The target was a bacterial protein containing a VapC45 PIN-like domain, and the sequence used may cover only that domain. The site lay near its C-terminal end, where a helix led through a short loop into a β-strand.

Target sequence: MRILLDECAPRPLKRELADYEVCTVVEMGWSGKKNGELLRLMSQEGFTILLTTDQNLRYQQNLQQAGVAVIVLVATSNKLSDLLPLMPDACSVLDKVSPGEVIEVGGS

Starting binder, a nanobody (VHH): EVQLVESGGGLVQAGESLRLSCAASGSISDIDMMGWYRQPPGKQREGVAAIYSERAIFYAESVKGRFAISKANAKNTVYLQMNSLRPEDTAVYYCKVKWRGVTYWGQGTQVTVSS

Predicted structure:
Amino acid sequence: MRILLDECAPRPLKRELADYEVCTVVEMGWSGKKNGELLRLMSQEGFTILLTTDQNLRYQQNLQQAGVAVIVLVATSNKLSDLLPLMPDACSVLDKVSPGEVIEVGGS
Amino acid sequence: EVQLVESGGGLVQAGESLRLSCAASGSISDIDMMGWYRQPPGKQREGVAAIYSERAIFYAESVKGRFAISKANAKNTVYLQMNSLRPEDTAVYYCKVKWRGVTYWGQGTQVTVSS
Repeated sequence: MRILLDECAPRPLKRELADYEVCTVVEMGWSGKKNGELLRLMSQEGFTILLTTDQNLRYQQNLQQAGVAVIVLVATSNKLSDLLPLMPDACSVLDKVSPGEVIEVGGS
Repeated sequence: EVQLVESGGGLVQAGESLRLSCAASGSISDIDMMGWYRQPPGKQREGVAAIYSERAIFYAESVKGRFAISKANAKNTVYLQMNSLRPEDTAVYYCKVKWRGVTYWGQGTQVTVSS
């Protein structure tokens, strides 16, 4: 399983995903790519999970076709200290989610 | 072996509400996900909502803010509260349960929303 960490998410979150192959958008050279192009690149490189903090993005189009599920971390802020408590919940669903889904983790 | 018993469908007017329920039978624990899919007339089955945990939830964009999924853990039962129903919500609604990597489907319940 290869996980892509979106550029809006703090890079240190990778440490909470040590059991998985994790790359950042920046590490892949994909900064600034639009959602459709990002999904195509993810499909080509075998990424199945996009981990993001962007609650307002529209990913649903073409997610199933790309074989991608999106996990959105929803916290009080995008600071690492507010996102870290969500990581156990996010990790628990990584092998359970289906392509085409946008799962919000956190929130109420 | 898991069996799913769905209820709560029916015919309603636009703007009204319905509540679907789905109970998973058997002595099962640690359910991976419970959720709802629907198949509108002449279209493919599509995801509506799913619970992976109390804090990990999926909603289709078209139902977000109108539909609410919830779970009664002691009963292995998932509910779908469907508010502000529209004619385009007309479909057969299917319960989906994933347990130990195996997917189980309900038989479906018809929801019809007239204008």

Residues were numbered sequentially along each chain, not by an antibody scheme. All structures and outcomes came from computation, and none was measured in an assay.

In the starting model, CDR2 ran along the target strand, with binder Ile57 and Arg55 forming backbone hydrogen bonds to target Glu104 and Gly106. Binder Tyr52 lay against target Val93, Lys96, Val97 and Ile103, and binder Phe58 against Glu101, Val102 and Ile103. Target Glu101 accepted hydrogen bonds from binder Tyr37 and Tyr52. Salt bridges joined binder Asp32 to target Lys96 and binder Lys64 to target Glu104. Each step mutated the best design so far, called the parent.

In step 1, Tyr52→His/Arg55→His/Lys96→Ser was predicted to impair binding severely. In the parent, Tyr52 had covered the target's hydrophobic patch and Arg55 had paired with the target backbone, while binder Lys96 only grazed target Ser98. The variant could not be placed reliably, so its contacts were unknown. A smaller, more polar ring at position 52 may have covered the patch poorly, but the three effects could not be separated.

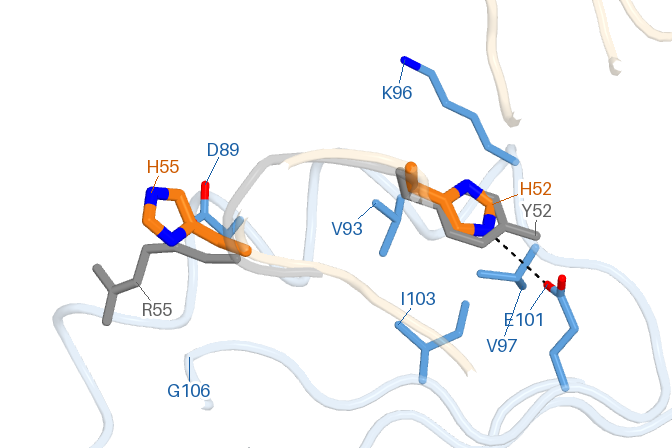
Tyr52→His/Arg55→His near target Asp89, Val93, Ile103 and Gly106, with old side chains gray, new ones orange and target residues blue. These views use one predicted model apiece and draw its polar contacts as dashes; only those that persist from model to model count as bonds in the text.

The calculation strongly disfavored step 2, Lys98→Arg. This CDR3 lysine had donated a hydrogen bond to the backbone of target Lys96. Arginine only brushed target Asp95 and Lys96, and binder Phe58 lost its packing against target Val102. Since the charge was unchanged, the bulkier guanidinium group probably fitted this parent's geometry less well.

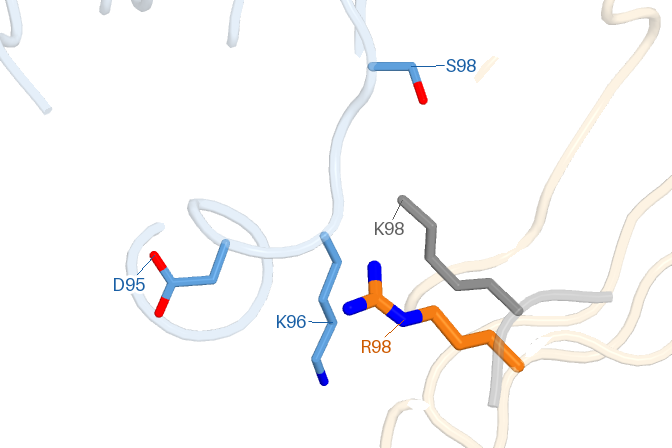
Lys98→Arg beside target Asp95, Lys96 and Ser98.

Step 3, Asp32→Gly/Tyr52→Ala/Ala56→Leu, was predicted to destabilize the complex greatly. No dependable binding mode emerged. The mutations removed both the carboxylate that had paired with target Lys96 and the ring over the hydrophobic patch. They also put a larger side chain at position 56, where alanine had lightly touched target Val93, Ile103, Glu104 and Val105. Lost contacts or crowding could have been responsible.

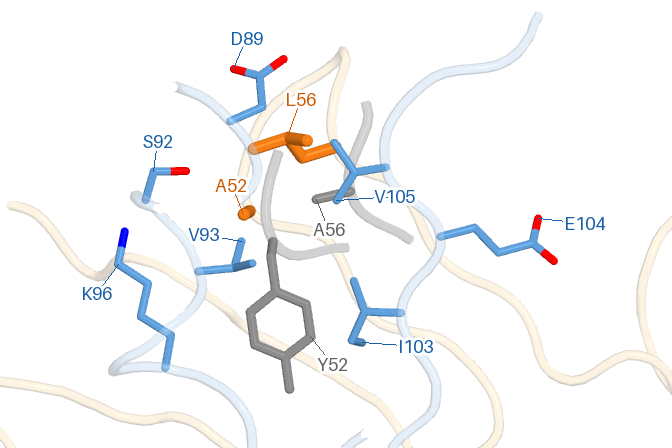
Tyr52→Ala/Ala56→Leu with target Val93, Lys96, Ile103 and Val105.

Phe58→His, in step 4, was predicted to improve binding and became the parent. Histidine kept the ring packing against target Glu101, Val102 and Ile103 and added a hydrogen bond to the Val102 backbone, which a phenylalanine side chain cannot make. That bond plausibly explained the gain. Around target Glu101, binder Tyr52 gained packing while framework Tyr37 lost its hydrogen bond.

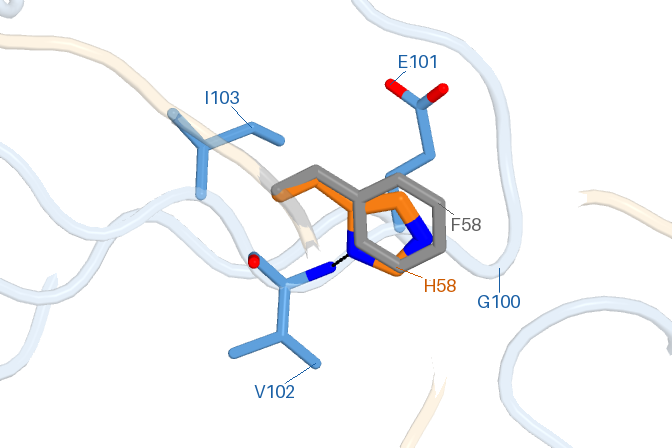
Phe58→His along target Glu101, Val102 and Ile103.

Step 5 introduced Tyr52→Arg/Ile57→Val/Lys96→Glu and was heavily disfavored by the calculation. The model gave no trustworthy placement. Arginine put a charge where tyrosine had met the target's valines and Ile103, and glutamate at binder position 96 may have been repelled by target Glu101. Valine could in principle have kept the backbone bond made by Ile57.

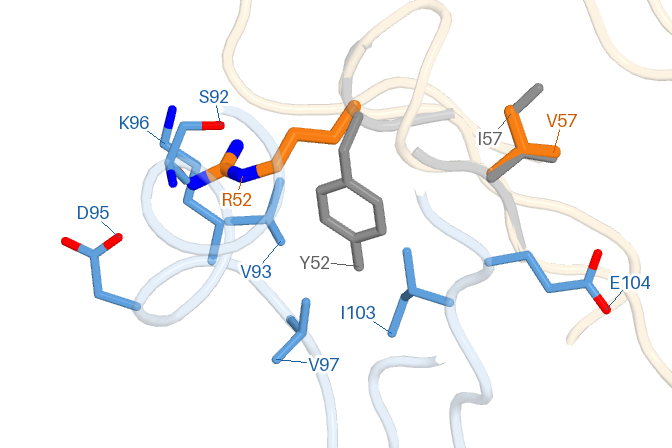
Tyr52→Arg/Ile57→Val laid onto the parent's pose, near target Val93, Lys96, Ile103 and Glu104.

In step 6, Ala50→Lys was predicted to impair binding sharply. This small CDR2 residue had made only glancing contact with target Glu101. Although a lysine there might have formed a salt bridge, the variant had no well-defined pose, suggesting too little room for a long, charged side chain.

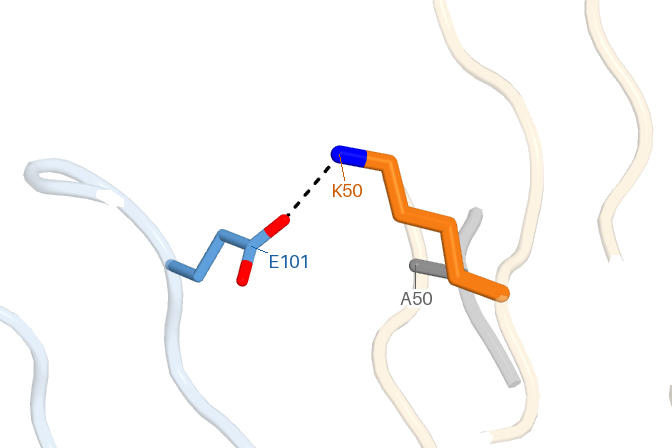
Ala50→Lys next to target Glu101.

The calculation favored step 7, Tyr52→Ile/Ile57→Lys/His58→Phe, and all three mutations were carried forward. Ile52 still packed against target Val93, Lys96 and Ile103, but gave up tyrosine's contacts with Val97 and Glu101. Binder Met33, in CDR1, now settled against target Val97, Glu101 and Ile103. Lys57 kept the backbone bond to target Glu104, and the restored Phe58 lay against Val102 and Ile103 without histidine's hydrogen bond. The shorter residue at 52 may have let methionine share the patch, outweighing the lost polar contacts, though no mutation was tested alone.

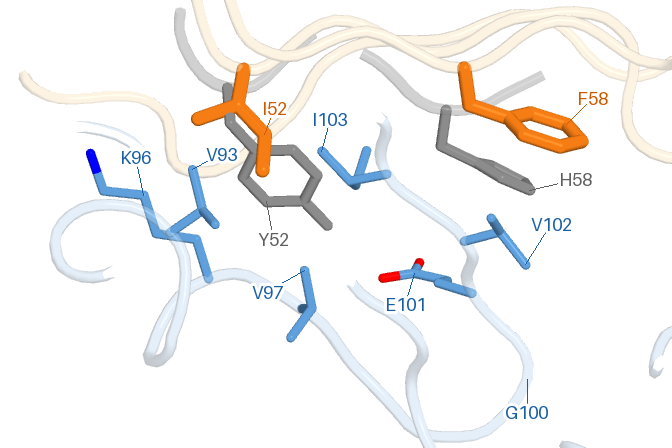
Tyr52→Ile/His58→Phe with target Val93, Val97, Glu101, Val102 and Ile103.

Met33→Arg/Lys57→Tyr, step 8, was predicted to destabilize the complex severely. The binder's position became uncertain. Methionine had been resting on target Val97 and Ile103, where burying a charge would probably be costly even with Glu101 nearby. Lys57 had bonded through its backbone, but a penalty from the tyrosine could not be excluded.

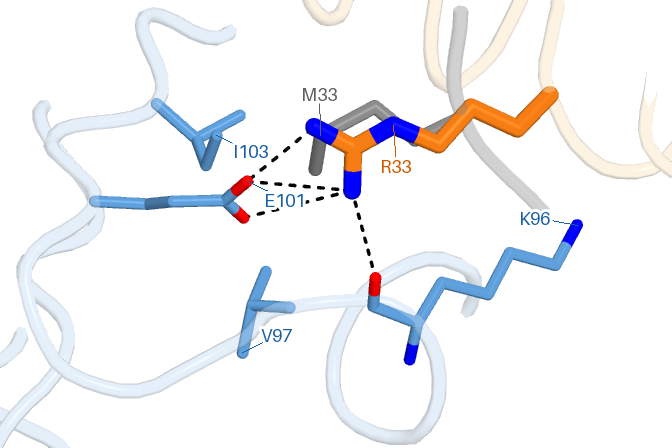
Met33→Arg among target Lys96, Val97, Glu101 and Ile103.

Step 9, Arg55→Ser/Phe58→Leu, was strongly disfavored in the calculation. In this parent, Arg55 packed against Asp89 on the target helix and formed a salt bridge with it. Serine kept the backbone bond to target Gly106 but offered Asp89 only a hydrogen bond. Leu58 held target Val102 and lost Ile103, and binder Met33 lost target Val97. The missing charge pair and the thinner packing could both have contributed.

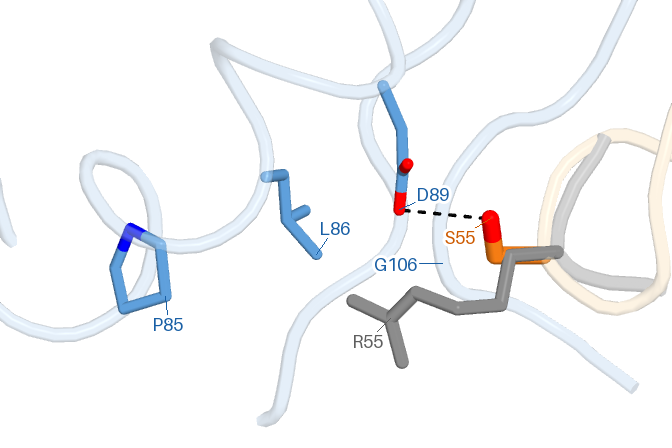
Arg55→Ser near target Leu86, Asp89 and Gly106.

For step 10, Ile52→Phe/Lys57→Tyr, the prediction was greatly impaired binding. Phe52 kept isoleucine's contacts and added target Val97, and Tyr57 preserved the backbone bond to target Glu104. Binder Met33, however, lost its packing on target Val97, Glu101 and Ile103. The ring appeared to displace the methionine, so a residue that gained contact may have cost its neighbor more.

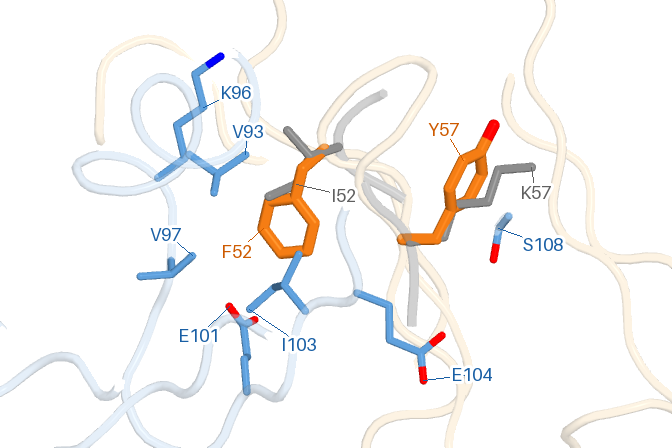
Ile52→Phe/Lys57→Tyr with target Val93, Val97, Ile103 and Glu104.

Step 11 combined Ile52→Thr/Arg55→Tyr/Phe58→Leu and was predicted to destabilize the complex markedly. No reliable pose was found. Threonine made position 52 smaller and more polar, tyrosine removed the charge facing target Asp89, and leucine replaced the ring over target Val102 and Ile103. Any of these could have mattered.

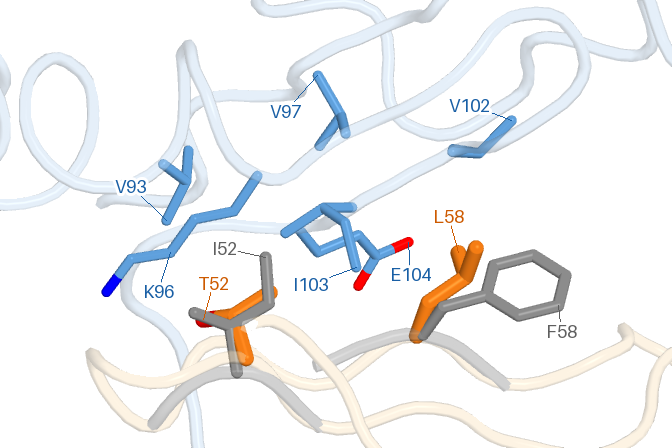
Ile52→Thr/Phe58→Leu superimposed on the parent's pose, beside target Val93, Lys96, Val102 and Ile103.

In step 12, Ile28→Leu/Ile52→Tyr/Lys57→Ile was predicted to impair binding. It restored the starting sequence except at position 28, which made no lasting target contact as either residue. Binder Tyr52 and Tyr37 regained their hydrogen bonds to target Glu101, and Asp32 its salt bridge to target Lys96, but Met33 again lost its packing. The recovered polar contacts seemed to be worth less than the joint coverage of the patch by Ile52 and Met33.

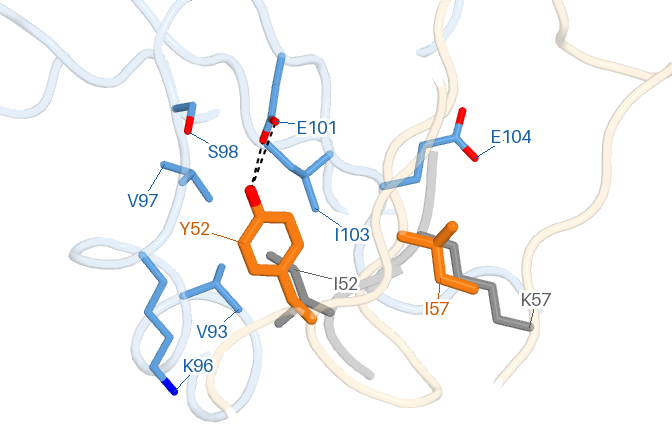
Ile52→Tyr/Lys57→Ile near target Lys96, Val97, Glu101 and Glu104.

Met33→Phe/Arg55→Trp/Lys57→Asn, in step 13, was disfavored by a wide margin in the calculation. The model could not settle on a placement. A rigid ring may have fitted against target Val97 and Ile103 less easily than flexible methionine, and tryptophan could not replace the salt bridge to target Asp89. The role of Asn57 was unresolved.

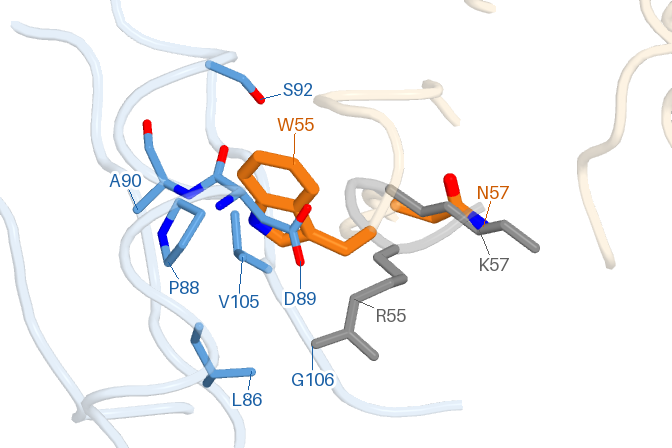
Arg55→Trp/Lys57→Asn laid onto the parent's pose, with target Leu86, Asp89, Val105 and Gly106.

Step 14, Arg55→Thr/Phe58→Leu/Lys98→Gln, was predicted to impair binding severely. In the parent, binder Lys98 hydrogen-bonded to target Ser98 and the Lys96 backbone and formed a salt bridge with Glu101. The variant, whose pose was too uncertain to interpret, lacked this charge, the charge facing target Asp89 and the ring at 58. It may therefore have loosened several parts of the interface at once.

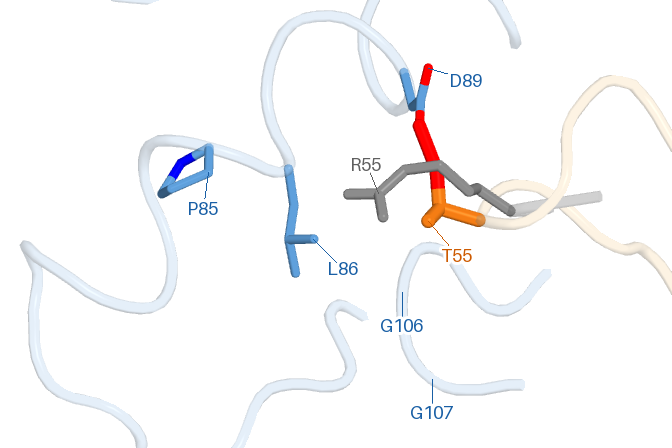
Arg55→Thr beside target Leu86, Asp89 and Gly106.

A large destabilization of the complex was predicted for step 15, Ile52→Val/Phe58→Leu. Val52 kept target Val93 but no longer packed against Lys96 or Ile103, and binder Met33 lost target Val97. Leu58 retained target Val102 and Ile103 and added Glu101. These contacts suggested that valine was too short, although every variant containing Leu58 had fared badly, so the cause may have been shared.

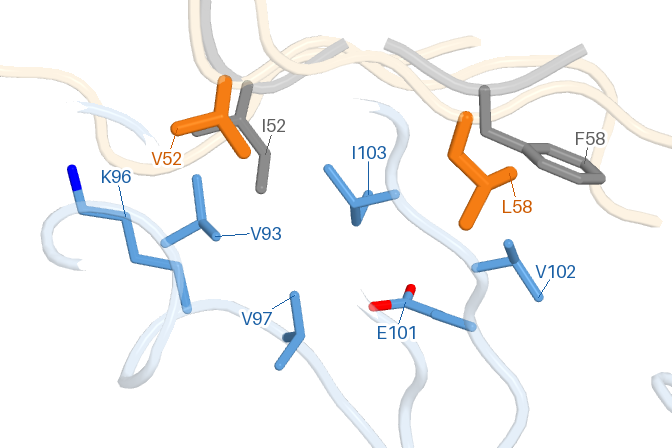
Ile52→Val/Phe58→Leu with target Val93, Lys96, Val102 and Ile103.

Step 16, Lys98→Arg/Thr103→Asp, was predicted to stabilize the complex and became the parent. Arg98 made the same hydrogen bonds as lysine, to target Ser98 and the Lys96 backbone, and kept the salt bridge to Glu101. Binder position 103 had no persistent target contact before or after, so the contacts did not explain the gain. Arginine had been strongly disfavored in step 2, and the difference could have come from the remodeled interface or from the accompanying Asp103.

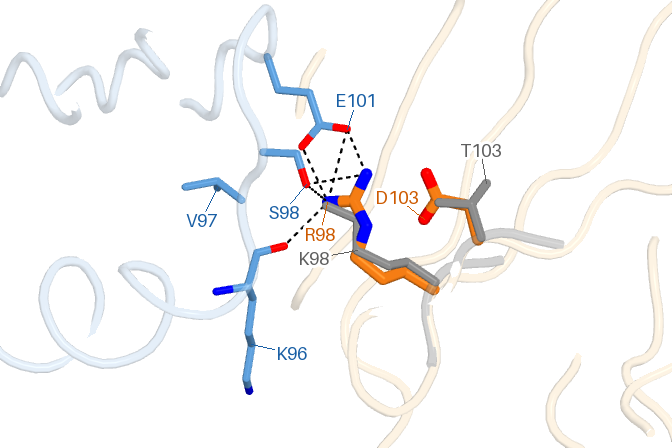
Lys98→Arg/Thr103→Asp, shown with target Lys96, Val97, Ser98 and Glu101.

In step 17, binder Lys96→His left predicted binding about unchanged, and the parent was kept. The lysine had formed a salt bridge with target Glu101, whereas histidine made no consistent contact. That bridge appeared dispensable, perhaps because binder Arg98 also paired with the same glutamate.

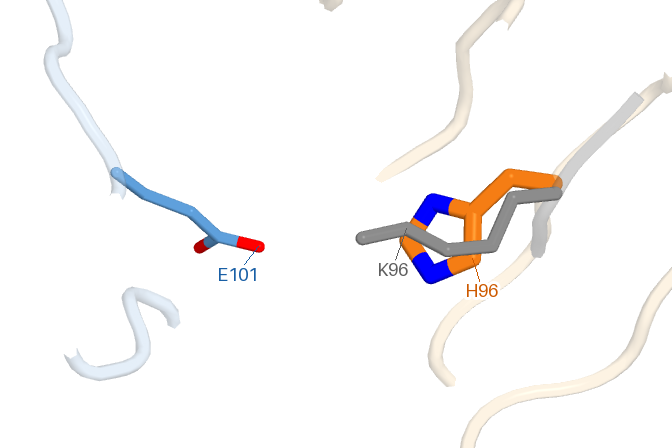
Binder Lys96→His near target Glu101.

The best design overall came from step 16, and the calculation favored it strongly over the start. It carried Tyr52→Ile/Ile57→Lys/Lys98→Arg/Thr103→Asp, and its interface was predicted with confidence.

Final sequence: EVQLVESGGGLVQAGESLRLSCAASGSISDIDMMGWYRQPPGKQREGVAAIISERAKFYAESVKGRFAISKANAKNTVYLQMNSLRPEDTAVYYCKVRWRGVDYWGQGTQVTVSS

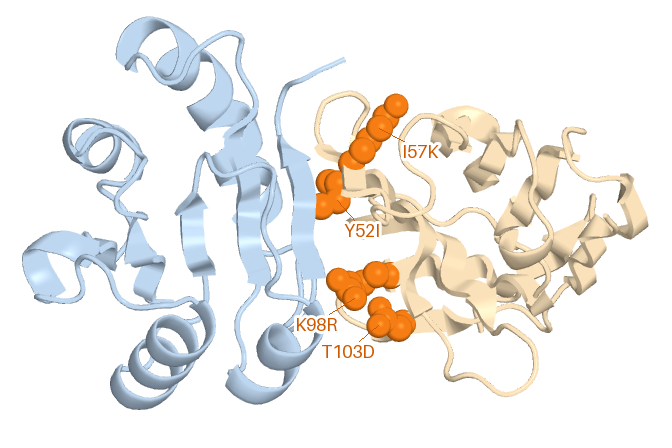
The final complex, with the target pale blue, the binder pale orange and side chains that differ from the start as orange spheres.

Taken together, the predictions favored a binder that paired its CDR2 backbone with target Glu104 and Gly106 and covered Val93, Val97 and Ile103 with nonpolar side chains that fitted together. Ile52 with Met33 did this best. Variants with an aromatic ring at 52 lacked the methionine packing, and those with smaller or charged residues there were disfavored, always alongside other mutations. Position 58 appeared to need a ring, with histidine preferred to phenylalanine in the only direct comparison. Position 57 acted through its backbone, and its side-chain preference was never isolated.

Around this core, the predictions favored positive charges facing the target's acidic residues: Arg55 at Asp89, and lysine or, depending on context, arginine at binder position 98 beside Glu101. Framework Lys64 paired with target Glu104 but was never varied, while the charge at binder position 96 was optional. The changes to avoid were lysine in place of the small Ala50 and, on the weaker evidence of combined mutations, replacing Met33 or Arg55 or putting leucine at 58.